Designing an antibody Fv against ribonuclease VapC

The target is the bacterial ribonuclease VapC: MNYLLDTNACIALINGKPISVRHRFQKAIEAGAQVNASTVAVFELWYGVEKSEQKEANTNRLQTFLAGPITLISFEEEDAKTAGAIRAVLEKAGRPIGAYDLLLAGQAVRHNVTLVTANSKEFSRVKRLVWEDWAKS

The starting antibody Fv, numbered sequentially along each chain, is: VH: EVQLVESGGGLVQPGGSLRLSCAASGFTLQNYMISWVRQAPGKGLEWVSVIDQFGDTYYADSVKGRFTISRHNSKNTLYLQMNSLRAEDTAVYYCARLKRGFNVWGQGTTVTVSS VL: DIVMTQSPSFLSASVGDRVTITCRASQGIDDDLAWYQQKPGKAPKLLIYAASKLKSGVPSRFSGSGSGTEFTLTISSLQPEDFATYYCQQSLALDKLTFGQGTKLEIK

The predicted pose of the binder on its target:
Amino acid sequence: MNYLLDTNACIALINGKPISVRHRFQKAIEAGAQVNASTVAVFELWYGVEKSEQKEANTNRLQTFLAGPITLISFEEEDAKTAGAIRAVLEKAGRPIGAYDLLLAGQAVRHNVTLVTANSKEFSRVKRLVWEDWAKS
Amino acid sequence: EVQLVESGGGLVQPGGSLRLSCAASGFTLQNYMISWVRQAPGKGLEWVSVIDQFGDTYYADSVKGRFTISRHNSKNTLYLQMNSLRAEDTAVYYCARLKRGFNVWGQGTTVTVSS
Amino acid sequence: DIVMTQSPSFLSASVGDRVTITCRASQGIDDDLAWYQQKPGKAPKLLIYAASKLKSGVPSRFSGSGSGTEFTLTISSLQPEDFATYYCQQSLALDKLTFGQGTKLEIK
């Protein structure tokens, strides 16, 4: 089972809060799963560093995370096609989600991987999306 | 191929300091949880400290505040800085990689704390 | 802290015997348990992880079972090279790993 982390799941891993997210990460790595992060999420993570009051400390944390056993994946044309379809469905339902979360959902569906997210309210409406909440032990 | 090698053990007086090193080869230390585990003469294994893939560190209560685990990623080397040493810190110190259990161990380095 | 208690502390047996070592956790640890073998003057060697999964290269006479709070290591037919000390270790609490006190297996 391979995974794609949403931005908040990345933040939870970086901060170690809640600890259940790190426990699930360790179990995934030990099972031989590939744990992916999108360059879209990396963009959001660097934005968060740049706007933070502890920029140097947060740079070190993010660089440590990126140097770890995370596989970076690029956002590609087929991901964009899938994300566009998801956006249309969610907008028709009157429940738009953040643009970058949408791009991540598109990647997860296109790559047939499990999205790691705590945002079950919005992602449960994406029919082809498989997701897990690692914050719930 | 996959190997851990400890060094830096020796004889030290109570209250003294010592730094242990653990050099890794055949894998990248930062990709795993890496731990120090010690064994006093004639005694069982005691977990001492761990550093995880995210740079967070954790310690056994018996060493908290006195020992500091760290990792130098470009040297692929783990360290244990031991301060305020006590006689009960006398042990063989191992470093070990956590991957489906502690699946790689070094051969250990001996620390003796004695007047 | 999750306390790991092994029994027996000492076991005397003959080549060919079936031996069983138990490990009890002070709280549930699912299957996050490993077994190690240690010979005098040597580093520990992993035998079993995830309670029952045999590490590659470990002889099939070794087996592990259990979940939750009670775990066993079994050696189905003891060999001369199996005389050693055995430890269990939990990894549910990744910030405070703990070992059992050990079981010394001696030749009768």
């Amino acid at each position: 089972m391979n995974y794609l982390l949403d931005t908040n799941a990345c933040i939870a891993l970086i901060n170690g809060k809640p600890i259940s997210v790190r426990h699930r990460f360790q179990k995934a790595i030990e099972a031989g799963a590939q744990v992916n992060a999108s360059t879209v999420a990396v963009f959001e993570l660097w934005y968060g560093v740049e706007k933070s009051e502890q920029k140097e400390a947060n740079t070190n944390r993010l660089q440590t995370f990126l140097a770890g056993p995370i596989t970076l994946i690029s956002f590609e044309e087929e991901d964009a096609k899938t994300a566009g379809a998801i956006r249309a469905v969610l907008e028709k339902a009157g429940r738009p989600i953040g643009a970058y979360d949408l791009l991540l959902a598109g990647q997860a569906v296109r790559h047939n991987v499990t999205l790691v997210t705590a945002n079950s309210k919005e992602f449960s409406r994406v029919k082809r999306l498989v997701w897990e909440d690692w914050a719930k032990s | 191929e996959v190997q851990l090698v400890e060094s830096g053990g020796g004889l030290v007086q109570p209250g003294g300091s010592l730094r242990l090193s653990c050099a890794a080869s055949g894998f990248t230390l930062q990709n795993y949880m890496i731990s120090w585990v010690r064994q006093a003469p004639g005694k069982g294994l005691e977990w001492v400290s761990v550093i995880d893939q995210f740079g967070d560190t954790y310690y056994a209560d018996s060493v908290k505040g006195r020992f500091t685990i760290s990792r130098h990623n470009s040297k692929n080397t783990l360290y244990l800085q031991m301060n305020s040493l006590r006689a009960e810190d006398t042990a063989v110190y191992y470093c070990a990689r956590l991957k489906r259990g502690f699946n790689v161990w070094g051969q250990g380095t001996t620390v003796t704390v004695s007047s | 802290d999750i306390v790991m208690t092994q029994s027996p502390s000492f076991l005397s047996a003959s080549v060919g015997d079936r031996v069983t070592i138990t490990c009890r956790a002070s709280q549930g640890i699912d299957d996050d348990l490993a077994w190690y073998q240690q010979k005098p003057g040597k580093a520990p060697k992993l035998l079993i992880y995830a309670a029952s999964k045999l590490k590659s290269g470990v002889p099939s006479r070794f087996s592990g079972s259990g979940s939750g709070t009670e775990f066993t290591l079994t050696i189905s037919s003891l060999q001369p090279e199996d005389f050693a000390t055995y430890y269990c270790q939990q990894s549910l609490a990744l910030d405070k790993l703990t070992f059992g006190q050990g079981t010394k297996l001696e030749i009768k």

Nothing here comes from an experiment; both the structures and the effects on binding are computed predictions.

The first candidate swaps heavy-chain Lys99 to His, and predicted binding improves greatly. In CDR-H3, the lysine only grazes the target's Glu30, whereas the histidine rests against it. A compact ring probably offers a steadier surface than a long, flexible side chain, even one whose charge complements glutamate. This candidate becomes the current lead.

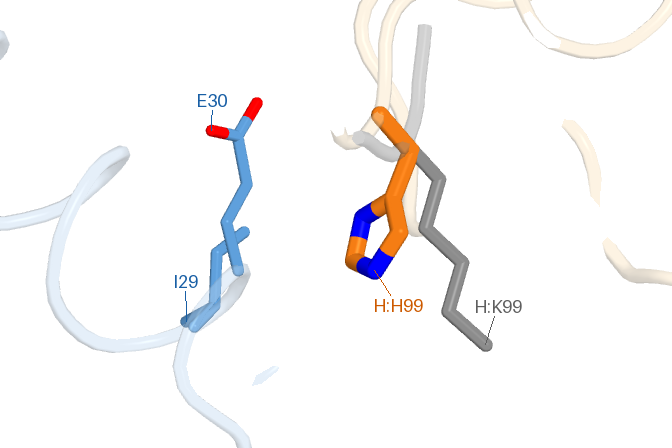
Heavy-chain Lys99 to His beside target Ile29 and Glu30, with the old side chain gray, the new one orange and target residues blue. Dashes in these pictures mark polar contacts in a single prediction; the description keeps to bonds found in a majority of the models.

With heavy-chain Tyr58 to His, interaction with the target is expected to be strongly disfavoured. The CDR-H2 tyrosine brushes target Arg22, while histidine finds no lasting contact. Nearby, heavy-chain Asp52 loses its salt bridge to target Arg22, Gln53 its hydrogen bond to target Gln26, and Phe54 its contact with target Phe65. New contacts elsewhere do not compensate, and the tyrosine may help position the whole loop. It stays.

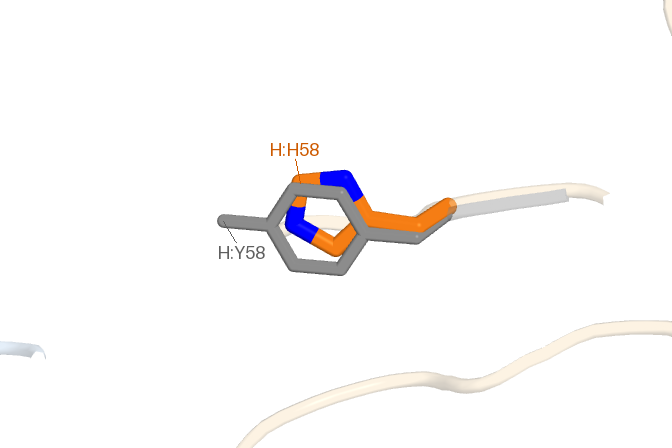
Heavy-chain Tyr58 to His, with the old binder laid onto the new pose and no target residue near enough to draw.

Under heavy-chain Asp56 to Glu, computed affinity falls sharply. The CDR-H2 aspartate forms a salt bridge with target Arg22, which the glutamate scarcely meets, and heavy-chain Asp52 loses its bridge too. Since the charge is unchanged, the extra methylene probably spoils the geometry. The current lead stands.

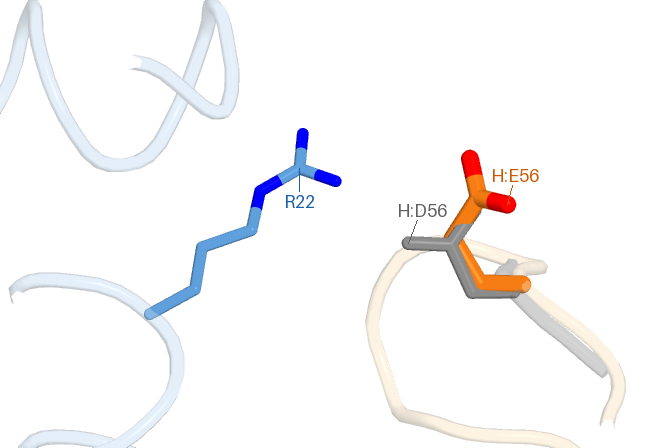
Heavy-chain Asp56 to Glu near target Arg22, with the old binder laid onto the new pose.

The candidate carrying light-chain Leu92 to Ser is predicted to engage the target far less strongly than the current lead. The CDR-L3 leucine lies against target His23; serine gives that up and merely skims target Lys27. Heavy-chain CDR-H2 contacts also rearrange, suggesting that a small polar residue here lets the antibody settle differently. The swap is dropped.

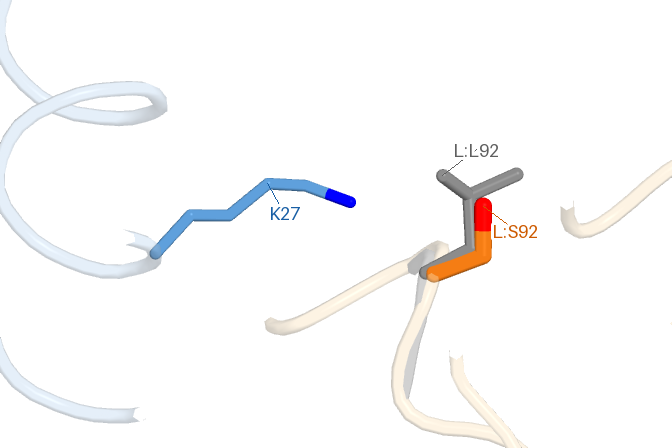
Light-chain Leu92 to Ser near target Lys27, with the old binder laid onto the new pose.

Next comes light-chain Leu92 to Phe, and modelled binding improves. Phenylalanine makes less contact with target His23 than leucine does, although heavy-chain Gln30 gains a contact with target Gly68. The local contacts do not explain the improvement. Phe92 joins His99 in the current lead.

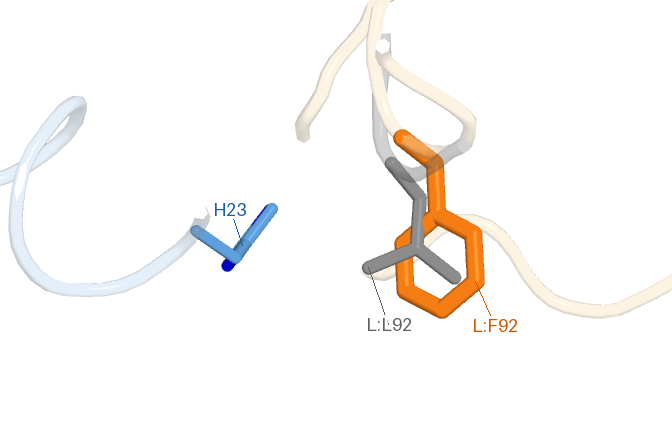
Light-chain Leu92 to Phe beside target His23.

With heavy-chain Phe54 to Leu, the interaction is predicted to be heavily disfavoured. This CDR-H2 ring nestles among target Leu13, Arg22, Phe25 and Phe65. Leucine keeps only Leu13 and Phe65, and heavy-chain Asp56 loses its salt bridge to target Arg22. This largely hydrophobic patch seems to need the breadth of an aromatic ring, so Phe54 remains.

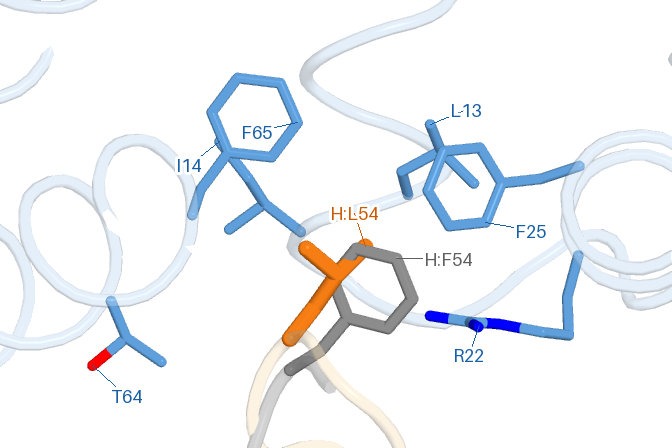
Heavy-chain Phe54 to Leu among target Leu13, Ile14, Arg22, Phe25, Thr64 and Phe65.

Under the combined light-chain swaps Asp32 to Asn, Ser91 to Asn and Phe92 to Tyr, expected affinity drops steeply. In CDR-L1, Asp32 has a hydrogen bond to target His23 and a salt bridge to target Lys27; neutral asparagine keeps neither. In CDR-L3, positions 91 and 92 leave their faint contacts with target His23, as Asn91 hydrogen-bonds to target Glu30 and Tyr92 leans on target Lys27. The pose shifts as well. The lost charge is a plausible cause, but no swap can be singled out, and none is kept.

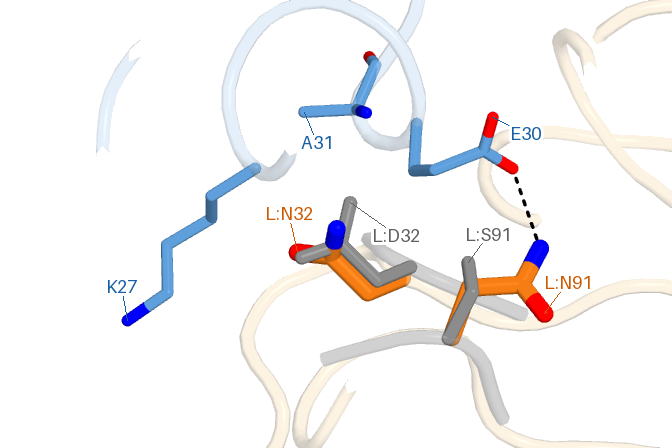
Light-chain Asp32 to Asn and Ser91 to Asn near target Lys27, Glu30 and Ala31, with the old binder laid onto the new pose.

The heavy-chain His99 to Ala candidate is computed to hold the target much more weakly than the current lead. Histidine here sits against target Ile29 and Glu30, while alanine keeps no stable contact. The backbone hydrogen bond from heavy-chain Arg100 to target Glu30 also disappears. This supports the idea that the ring steadies CDR-H3 against the helix, and His99 is retained.

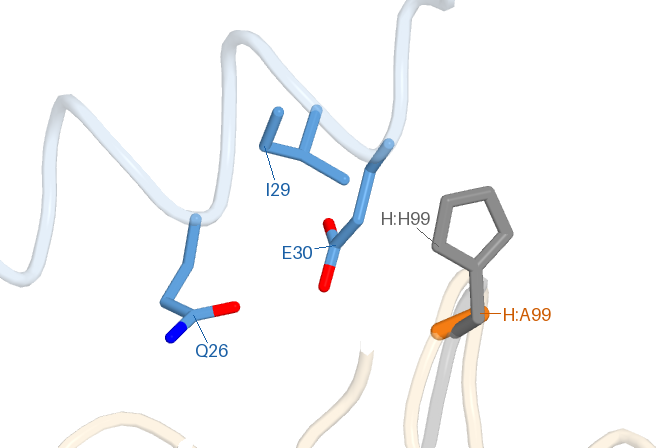
Heavy-chain His99 to Ala beside target Gln26, Ile29 and Glu30.

When the swap is light-chain Asp31 to Glu, predicted binding worsens greatly. The CDR-L1 aspartate forms a salt bridge with target Lys27, but glutamate has no steady partner, and the antibody moves on the target. Again, the length of the acid appears to matter along with its charge. The current lead is unchanged.

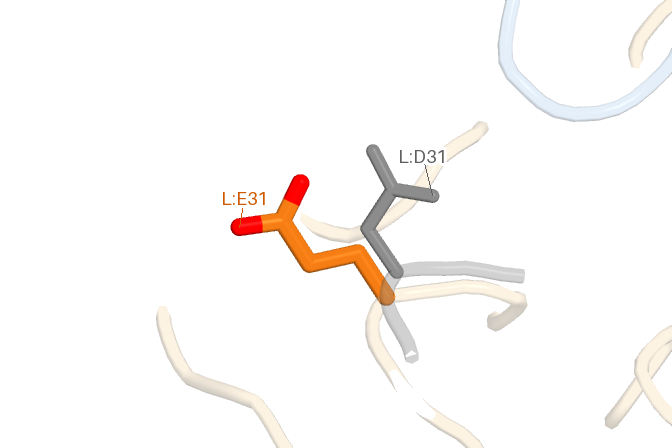
Light-chain Asp31 to Glu, with the old binder laid onto the new pose and no target residue near enough to draw.

With heavy-chain Gln30 to Arg, Asn31 to Leu and Arg100 to Gly together, the interaction is expected to be favoured. In CDR-H1, position 30 moves its hydrogen bond from the backbone of target Thr64 to that of Ala67, still resting on Ala67 but leaving Gly68. Leu31 covers target Gly68 as well as Pro69, where asparagine meets only Pro69. In CDR-H3, Gly100 keeps the backbone hydrogen bond to target Glu30 while shedding arginine's other contacts with it. Heavy-chain Met33 also comes to lie against target Gln26. A closer fit to the target loop may contribute, though the credit belongs to the set. All three swaps enter the current lead.

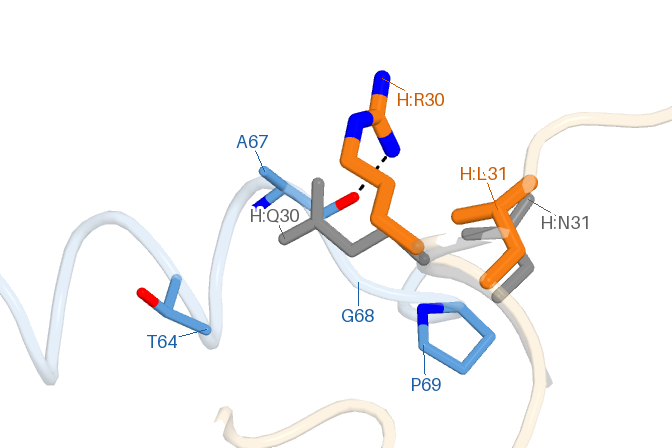
Heavy-chain Gln30 to Arg and Asn31 to Leu beside target Thr64, Ala67, Gly68 and Pro69.

Under heavy-chain Asp56 to Glu, now in this updated background, modelled affinity again falls sharply. The salt bridge to target Arg22 vanishes and the pose shifts. Heavy-chain Tyr58 loses its hydrogen bond to that arginine, and heavy-chain Phe54 and His99 part from target Phe65 and Glu30, respectively. The repeat strengthens the case that this site needs the shorter acid, and Asp56 stays.

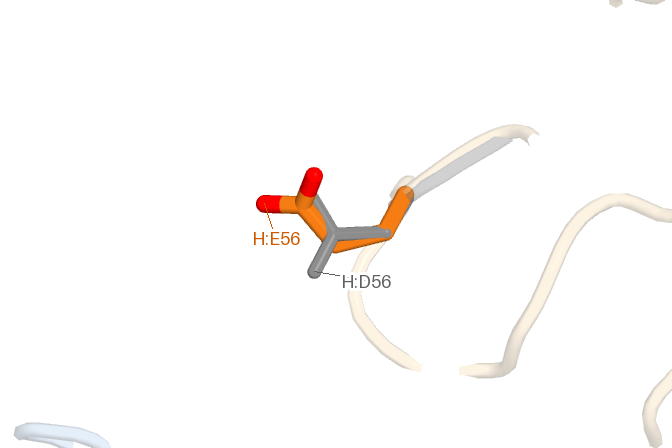
Heavy-chain Asp56 to Glu, with the old binder laid onto the new pose and no target residue within drawing range.

The light-chain Phe92 to Met candidate is predicted to engage the target about as strongly as the current lead. Methionine settles against target His23, which phenylalanine only brushes, and heavy-chain Leu98 gains a backbone hydrogen bond to target Gln26. Hydrophobic bulk may matter more at this position than closeness to His23. With no clear gain, Phe92 is kept.

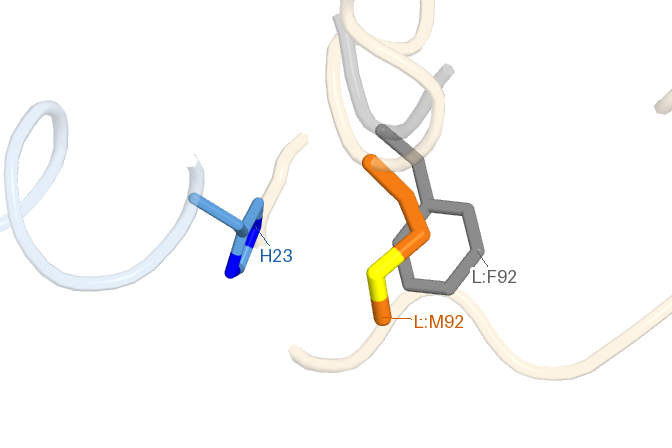
Light-chain Phe92 to Met beside target His23.

For heavy-chain Gln53 to Tyr, the prediction is that binding worsens. Like glutamine, the CDR-H2 tyrosine hydrogen-bonds to target Gln26 and touches target Pro69, and it adds contacts with target Phe25 and Ile29. Heavy-chain Met33, however, loses touch with target Gln26. The larger ring may crowd the site, but the contacts do not clearly account for the result. The swap is set aside.

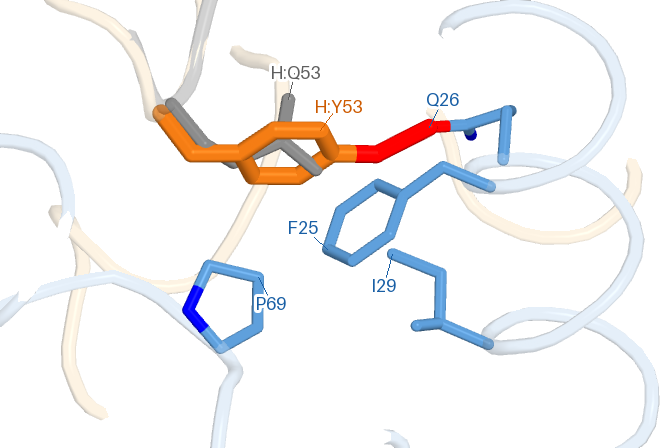
Heavy-chain Gln53 to Tyr among target Phe25, Gln26, Ile29 and Pro69.

With heavy-chain Arg30 to Tyr, Met33 to Gln and Asp52 to Glu, the interaction is computed to be disfavoured. Tyr30 lacks arginine's hydrogen bond to the backbone of target Ala67 and hardly reaches that residue. Also in CDR-H1, Gln33 replaces packing against target Gln26 with a hydrogen bond, while Glu52 in CDR-H2 preserves the salt bridge to target Arg22. Light-chain Leu94 loses its contact with target Gln26. These effects cannot be separated, and the current lead stands.

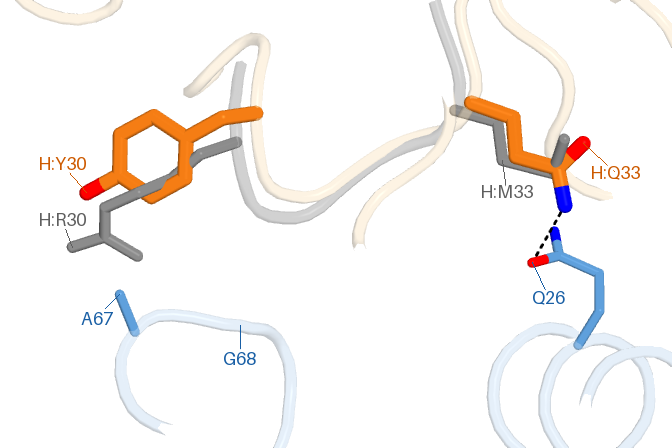
Heavy-chain Arg30 to Tyr and Met33 to Gln near target Gln26, Ala67 and Gly68.

The best design overall carries heavy-chain Gln30 to Arg, Asn31 to Leu, Lys99 to His and Arg100 to Gly, plus light-chain Leu92 to Phe. It is predicted to bind far better than the starting antibody, and its interface is modelled with confidence.

Its sequence is: VH: EVQLVESGGGLVQPGGSLRLSCAASGFTLRLYMISWVRQAPGKGLEWVSVIDQFGDTYYADSVKGRFTISRHNSKNTLYLQMNSLRAEDTAVYYCARLHGGFNVWGQGTTVTVSS VL: DIVMTQSPSFLSASVGDRVTITCRASQGIDDDLAWYQQKPGKAPKLLIYAASKLKSGVPSRFSGSGSGTEFTLTISSLQPEDFATYYCQQSFALDKLTFGQGTKLEIK

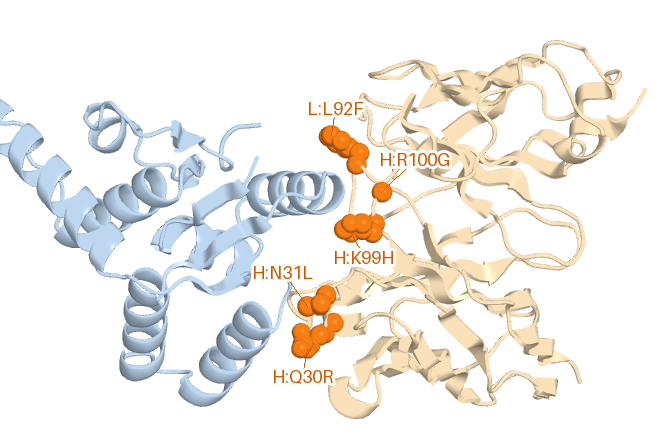
The whole final complex, with the target pale blue, the binder pale orange and side chains that differ from the start as orange spheres.

Against VapC, the predictions favour an interface built around heavy-chain CDR-H2: aromatic Phe54 for the target's Leu13, Phe25 and Phe65 patch, Asp52, Asp56 and Tyr58 around target Arg22, and Gln53 at target Gln26. They also favour histidine at heavy-chain 99 against target Ile29 and Glu30. Heavy-chain Arg30 and Leu31, along target Ala67 to Pro69, are supported only as a group with Gly100. On the light chain, the preference is for Asp31 and probably Asp32 facing target Lys27, and for a large hydrophobic residue, Phe or Met, at 92. Light-chain Leu94 rests on target His23 and Gln26, though no alternative is tried there.

The same predictions argue against lengthening heavy-chain Asp56 or light-chain Asp31 to glutamate, putting smaller side chains in place of heavy-chain Phe54, Tyr58 or His99, placing serine at light-chain 92, or enlarging heavy-chain Gln53 to tyrosine. On this surface, keeping a charge or adding contacts is no assurance of preserving predicted affinity.